Side-chain substitutions in an antibody Fv modelled against a DUF2634 domain-containing protein

The starting design is an antibody Fv that sits against a helix and neighbouring loops of its target, a bacterial DUF2634 domain-containing protein. All structures and binding effects described here are model predictions, and experiments might show otherwise.

Target sequence: MTSINTFDLQLTPGELGQQQDLNRVDGRKNLAQAIVNRFYTRRGELTKLGHPSYGSRLYLLMGEPNNIRTRKLAELYIRECLEQESRIAEIKEIRFEPPSRDLDKRNVLLTTIILQPVGESTALNIQLAINL

Starting design: VH: DVQLQESGPSLVKPSQTLSLTCSVTGDTRSNRGWSWIRKFPGNRLEYMGYVLSSGLTGYNPSLKSRISITRDTSKNQYYLDLNSVTTEDTATYYCANRNLDYWGQGTLVTVSA VL: DIVLTQSPATLSVTPGNSVSLSCRASQSVDRYLHWYQQKSHESPRLLIKAASTRVSGIPSRFSGSGSGTDFTLSINSVETEDFGMYFCQQGLSDPFTFGGGTKLEIK

The two are predicted to dock like this:
Amino acid sequence: MTSINTFDLQLTPGELGQQQDLNRVDGRKNLAQAIVNRFYTRRGELTKLGHPSYGSRLYLLMGEPNNIRTRKLAELYIRECLEQESRIAEIKEIRFEPPSRDLDKRNVLLTTIILQPVGESTALNIQLAINL
Amino acid sequence: DVQLQESGPSLVKPSQTLSLTCSVTGDTRSNRGWSWIRKFPGNRLEYMGYVLSSGLTGYNPSLKSRISITRDTSKNQYYLDLNSVTTEDTATYYCANRNLDYWGQGTLVTVSA
Amino acid sequence: DIVLTQSPATLSVTPGNSVSLSCRASQSVDRYLHWYQQKSHESPRLLIKAASTRVSGIPSRFSGSGSGTDFTLSINSVETEDFGMYFCQQGLSDPFTFGGGTKLEIK
């Protein structure tokens, strides 16, 4: 059972527009979807399909407290996962929001990933919620 | 800037293992991994595989049973082993970063008896 | 594997004239098609990344266009240092693949 049950995926504001921009937006949506698919898939889950390394280790954080150690592990697992995606030129930032004041959401690790796609000047912003 | 340099033997006998080293210097903080590519006589390029910062590897299926790419992060060195070589493995071997922005100078390896 | 077909195999040109080199992919590579120049006894040099983005330090006479399956590298007013091999490479899916190359030579 993965600890990642919901993803909030956002493209950089203002990306939609003209016909040429729509084609670029489609490519960015495809990359964003590919990244989400990697996070949602447990590493090893696709071994029978010949893809033993596809996916992430984020599921190992289920049941861990939302503290500095867990956030450092989350960053490691996110970087491991994204390293496999050849369309990413650079991971510019991975940050975690402070734990929520809402007690029901204290164990939700709200994450923002800012990355640079190959050949683009506009960063791709990915937001996800990791249920611990 | 990143600089890469291949090293290893220039002559290997058939059936042996070809072993090469890629030494990397410079600012590597934005690089996520390293690749090996070879160029055959006749100007044909073949992507061989990669090793990521995490140690995860990916190999060209045409080479998967014979190829191994490993690393020593403390030395910033990355290694190619190609087993059971034949004369068809004669090529210039290059290392590069994962997305092939930076390439080494290349080293010619001849496989002959 | 994604096959990249470059044409022509050889292109003879008088310096000062302009040329276009073709690269066609067996399936869509989106915009993740890159162009390299390789002169004799040198390593490949990245010219254009992601179909149309010129790498810093590459002369403006080089430009790239295309997306999906059909890509073009254009060289306006070819100079003597431009002669050599040109390769396209797809960076969408592993294993990365290269085209067979176009040799640009003096006419």

Binder residues carry H: or L: for the heavy or light chain, and target residues have no prefix. Numbering is sequential along each chain and follows no antibody scheme.

In CDR-H1, H:Arg32 hydrogen-bonds to the backbone of Leu82, Glu83, Glu85 and Ile88, where the helix runs into a loop. From CDR-H2, H:Leu52, H:Ser54 and H:Leu56 gather around Glu83 and Gln84. The light chain covers Ser86, Arg87 and a second loop, where L:Arg31 forms a salt bridge with Glu120. Each mutant is compared with the reference, the best design up to that point.

The first mutant has phenylalanine in place of H:Arg32, which appears to improve predicted binding. The arginine's hydrogen bonds are lost, but the ring keeps contact with Glu83 and Ile88 and extends along the strand from Ala89 to Ile91. Covering this partly nonpolar surface may be worth more than polar bonds that compete with water. This mutant becomes the reference.

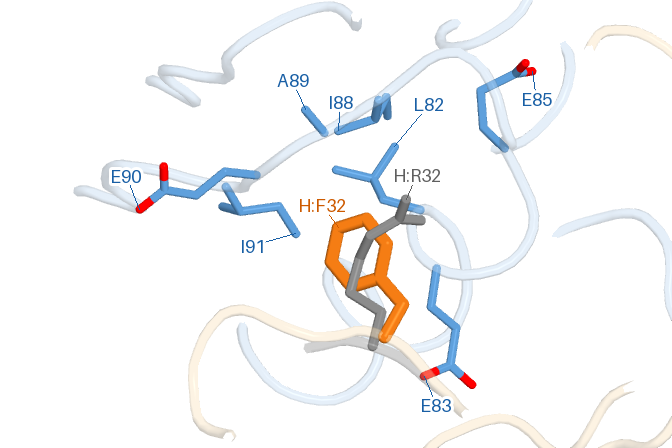
Phenylalanine (orange, new) in place of H:Arg32 (gray, old), with target residues in blue, including Glu83, Ile88 and Ile91. The close-ups each come from a single predicted structure, whose polar contacts are dashed; the discussion ignores those that don't recur across predictions.

If the binder takes on tyrosine in place of H:Phe32, threonine in place of H:Leu56 and asparagine in place of L:Asp30, its predicted engagement is severely impaired. The model cannot place this mutant reliably. Tyrosine adds a hydroxyl near Ile88 and Ile91, and threonine shortens the side chain that met Ser53 and Gln84, whereas L:Asp30 only grazed Gly27. The effects cannot be separated, and the reference stands.

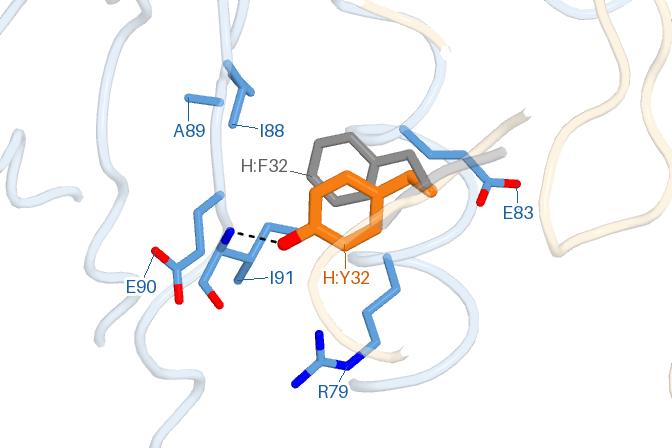
Tyrosine in place of H:Phe32, with Glu83, Ile88 and Ile91.

Given arginine in place of H:Ser53, asparagine in place of L:Lys49 and aspartate in place of L:Phe96, the model expects greatly diminished binding. H:Ser53 had a backbone hydrogen bond to Glu83, the framework residue L:Lys49 lay against Gly119, and L:Phe96 covered Ser86. No dependable pose remains. Crowding by arginine or burial of aspartate could be responsible, and none of the substitutions is kept.

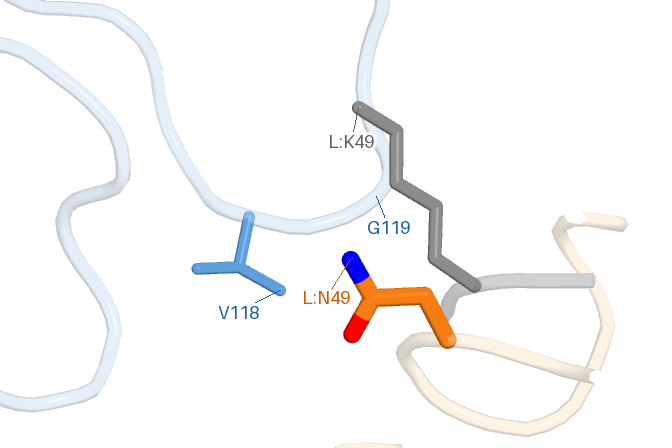
Asparagine in place of L:Lys49, beside Val118 and Gly119.

Alanine in place of H:Leu52 appears to impair predicted binding. Leucine touches both Glu83 and Gln84, but the methyl group reaches only Glu83, and H:Leu56 also loses contact with Ser53. The smaller residue probably leaves CDR-H2 fitting loosely against the helix, and leucine is retained.

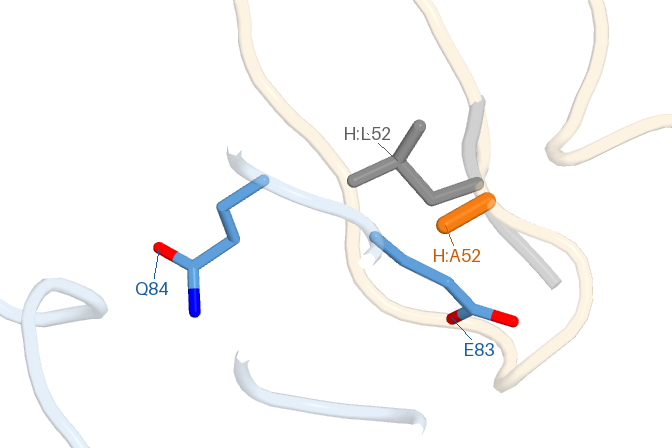
Alanine in place of H:Leu52, with Glu83 and Gln84.

With tyrosine in place of L:Ser52, engagement is likely to be enhanced in the model. This CDR-L2 serine has no lasting contact, whereas tyrosine is long enough to rest against Gln20 and hydrogen-bond to Arg24. L:Arg31 also gains a hydrogen bond to the Gly119 backbone. The benefit plausibly comes from widening the interface, and this mutant becomes the reference.

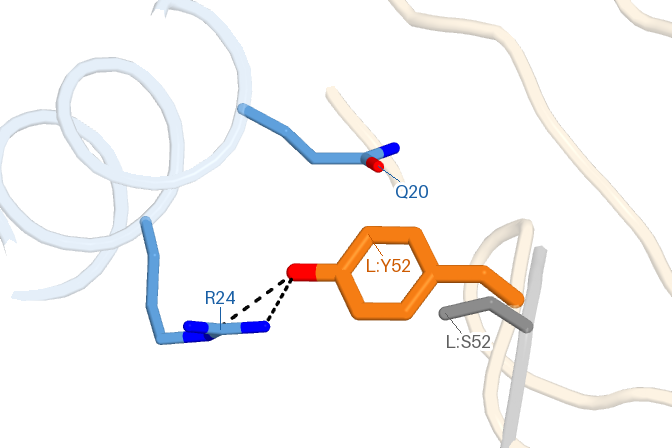
Tyrosine in place of L:Ser52, with Gln20 and Arg24.

Given alanine in place of H:Leu52 on this new reference, the model again expects diminished binding. The contact with Gln84 disappears, as does that between H:Leu56 and Ser53. A new contact between H:Ser54 and Glu80 apparently does not compensate, and the reference is unchanged.

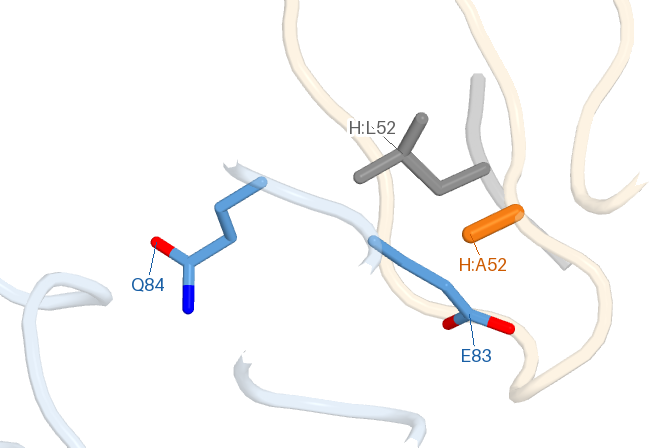
Alanine in place of H:Leu52 in the L:Tyr52 background, with Glu83 and Gln84.

Glycine in place of H:Phe32, leucine in place of L:Tyr52 and phenylalanine in place of L:Leu92 together appear to impair predicted binding severely. The model finds no trustworthy arrangement. Glycine removes the ring covering Ile88 to Ile91, leucine cannot hydrogen-bond to Arg24 as tyrosine did, and phenylalanine adds bulk beside Ser86 and Arg87. Any of these could contribute, and all are discarded.

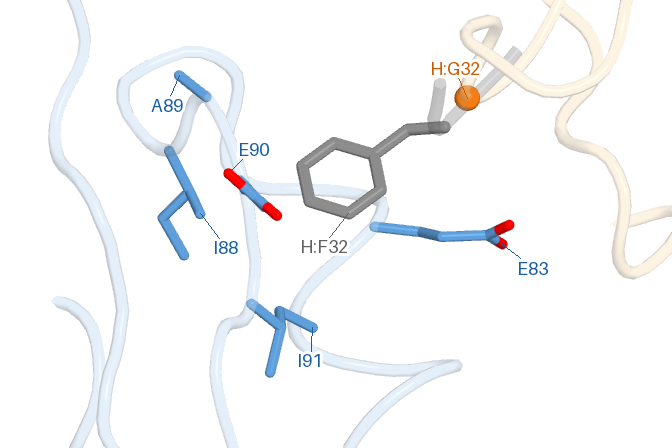
Glycine in place of H:Phe32, with Glu83 and Ile88 to Ile91.

If the binder takes on alanine in place of H:Leu52, methionine in place of H:Ser54 and asparagine in place of H:Gly58, its predicted engagement is enhanced. Methionine gives up the serine hydroxyl's bond to Glu83 but keeps the backbone one, and lies along Leu76, Arg79, Glu80 and Glu83. Its flexible, nonpolar chain suits a helix face made of leucine and the aliphatic stems of charged residues. Alanine again reaches only Glu83, but H:Tyr50 now touches and hydrogen-bonds to Gln84, and H:Leu56 meets Arg43. H:Ser30 loses contact with Glu90, and position 58 has no steady contact before or after.

Since alanine alone is unfavourable, the gain presumably depends on its companions. Methionine is the more obvious candidate, although no mutant isolates it. All three substitutions enter the reference.

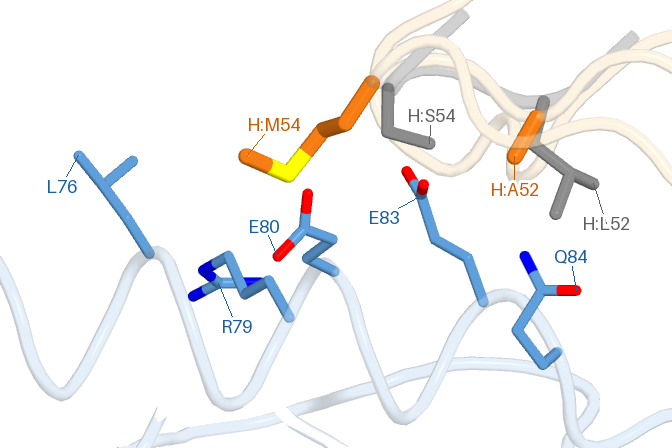
Methionine in place of H:Ser54 and alanine in place of H:Leu52, with Leu76, Arg79, Glu80, Glu83 and Gln84.

Given leucine in place of L:Asp30, the model expects essentially unaltered binding. A glancing contact with Gly27 gives way to one with the target's Asn30, while L:Arg31 loses some contact with Gly119. These changes may offset each other, or the position may matter little. Aspartate stays.

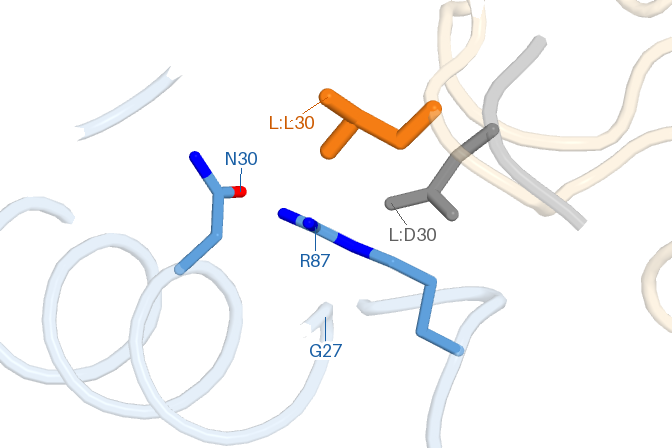
Leucine in place of L:Asp30, with Gly27, Asn30 and Arg87.

Leucine in place of H:Phe32, methionine in place of L:Leu92 and glutamine in place of L:Asp94 together appear to improve predicted binding. Leucine holds Glu83, Ile88 and Ile91 but leaves Ala89 and Glu90, the latter now met again by H:Ser30. Methionine preserves the contact with Arg87, and glutamine brushes Ser86 where aspartate had no steady partner.

Nearby, H:Tyr50 and H:Arg98 gain hydrogen bonds to the Glu83 backbone. Both lose some contact with Gln84, as L:Arg31 does with Gly119. A smaller residue at H:32 may let its neighbours settle, and removing a negative charge may suit this glutamate-rich site, but neither idea is tested separately. This mutant becomes the reference.

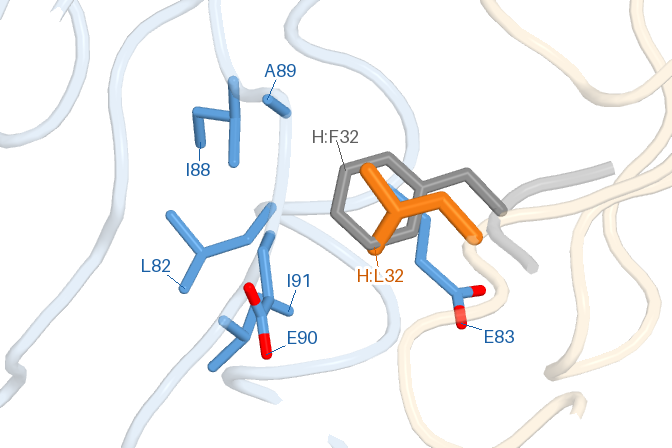
Leucine in place of H:Phe32, with Glu83, Ile88 and Ile91.

With valine in place of H:Ser53, proline in place of H:Leu56 and aspartate in place of L:Tyr32, predicted engagement is severely impaired. No reliable pose emerges. H:Ser53 only skimmed Glu83, but H:Leu56 spanned Arg43, Glu80 and Gln84, and L:Tyr32 lay against Arg87 and Val118. Proline could distort CDR-H2, and aspartate removes a broad aromatic surface. The reference stands.

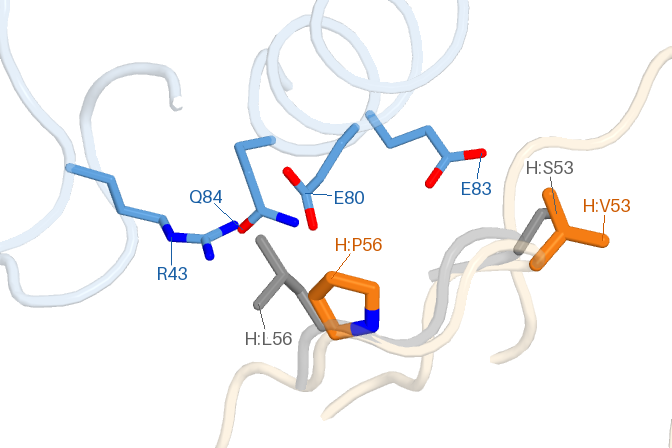
Proline in place of H:Leu56 and valine in place of H:Ser53, laid onto the reference pose, with Arg43, Glu80, Glu83 and Gln84.

Given phenylalanine in place of H:Leu56, the model expects diminished binding. The ring keeps Gln84 but trades Arg43 and Glu80 for Ser53. H:Tyr50 also loses its hydrogen bond to Gln84, and H:Met54 its contact with Glu80. The larger, rigid side chain seems to disturb its neighbours, so leucine is retained.

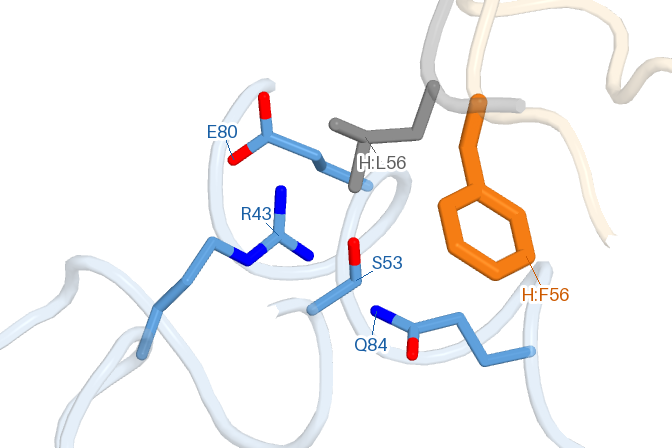
Phenylalanine in place of H:Leu56, with Arg43, Ser53, Glu80 and Gln84.

Aspartate in place of L:Tyr32, on its own, appears to impair predicted binding severely. The model can no longer settle on a pose. Although aspartate might in principle pair with Arg87, it cannot cover that residue and Val118 as the ring does, which probably matters more. This substitution could by itself account for the earlier triple mutant containing it, and it is not kept.

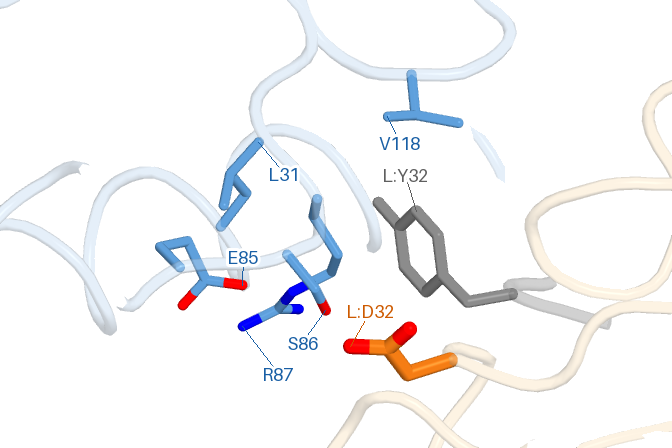
Aspartate in place of L:Tyr32, with Leu31, Ser86, Arg87 and Val118.

If the binder takes on serine in place of H:Leu32, leucine in place of L:Tyr32 and asparagine in place of L:Ser93, its predicted engagement is severely impaired. Its position on the target becomes uncertain. Serine withdraws nonpolar bulk from Ile88 and Ile91, and leucine removes the ring beside Arg87 and Val118, while L:Ser93 had only slight contact with Ser86. The first two are the likelier causes, but the blame cannot be divided. The reference stands.

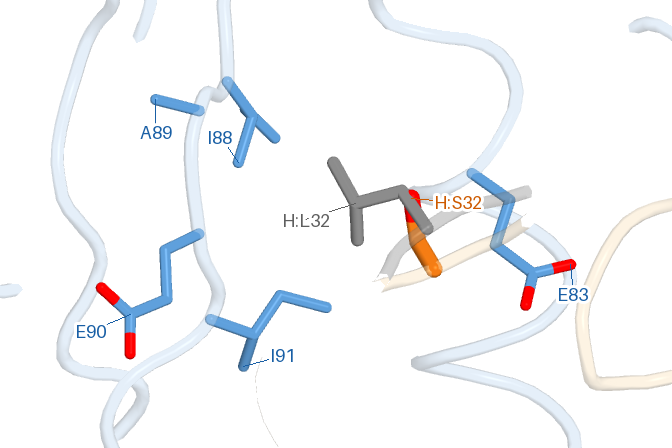
Serine in place of H:Leu32, with Glu83 and Ile88 to Ile91.

The best design overall therefore carries H:Leu32, H:Ala52, H:Met54, H:Asn58, L:Tyr52, L:Met92 and L:Gln94. Its predicted binding is far better than that of the starting design, and its interface is modelled with confidence. L:Tyr52, though helpful when introduced, is not among its steady contacts.

Final design: VH: DVQLQESGPSLVKPSQTLSLTCSVTGDTRSNLGWSWIRKFPGNRLEYMGYVASMGLTNYNPSLKSRISITRDTSKNQYYLDLNSVTTEDTATYYCANRNLDYWGQGTLVTVSA VL: DIVLTQSPATLSVTPGNSVSLSCRASQSVDRYLHWYQQKSHESPRLLIKAAYTRVSGIPSRFSGSGSGTDFTLSINSVETEDFGMYFCQQGMSQPFTFGGGTKLEIK

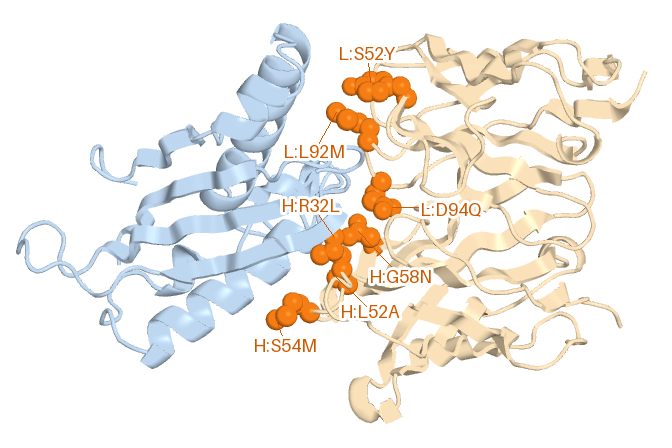
The final complex, with the target pale blue, the binder pale orange and side chains that differ from the start as orange spheres.

The predictions favour a binder that combines nonpolar cover with hydrogen bonds to exposed backbone between Glu83 and Ile88. H:32 suits leucine or phenylalanine against Ile88 and Ile91, while H:Tyr50, H:Arg98 and H:Asn99 supply the backbone bonds. Along the helix, the favoured arrangement has flexible methionine at H:54 and leucine at H:56, with alanine at H:52 favoured only alongside the accompanying CDR-H2 substitutions. In the light chain, the model prefers tyrosine at L:32 against Arg87 and Val118, and tyrosine over serine at L:52. The best design also has an aliphatic residue at L:92 beside Arg87, keeps L:Phe96 over Ser86 and pairs L:Arg31 with Glu120.

The clearest things to avoid are aspartate at L:32, phenylalanine at H:56 and shrinking H:Leu52 on its own. Glycine, serine or tyrosine at H:32, proline at H:56 and aspartate at L:96 are also suspect, although they are disfavoured only in combination with other substitutions.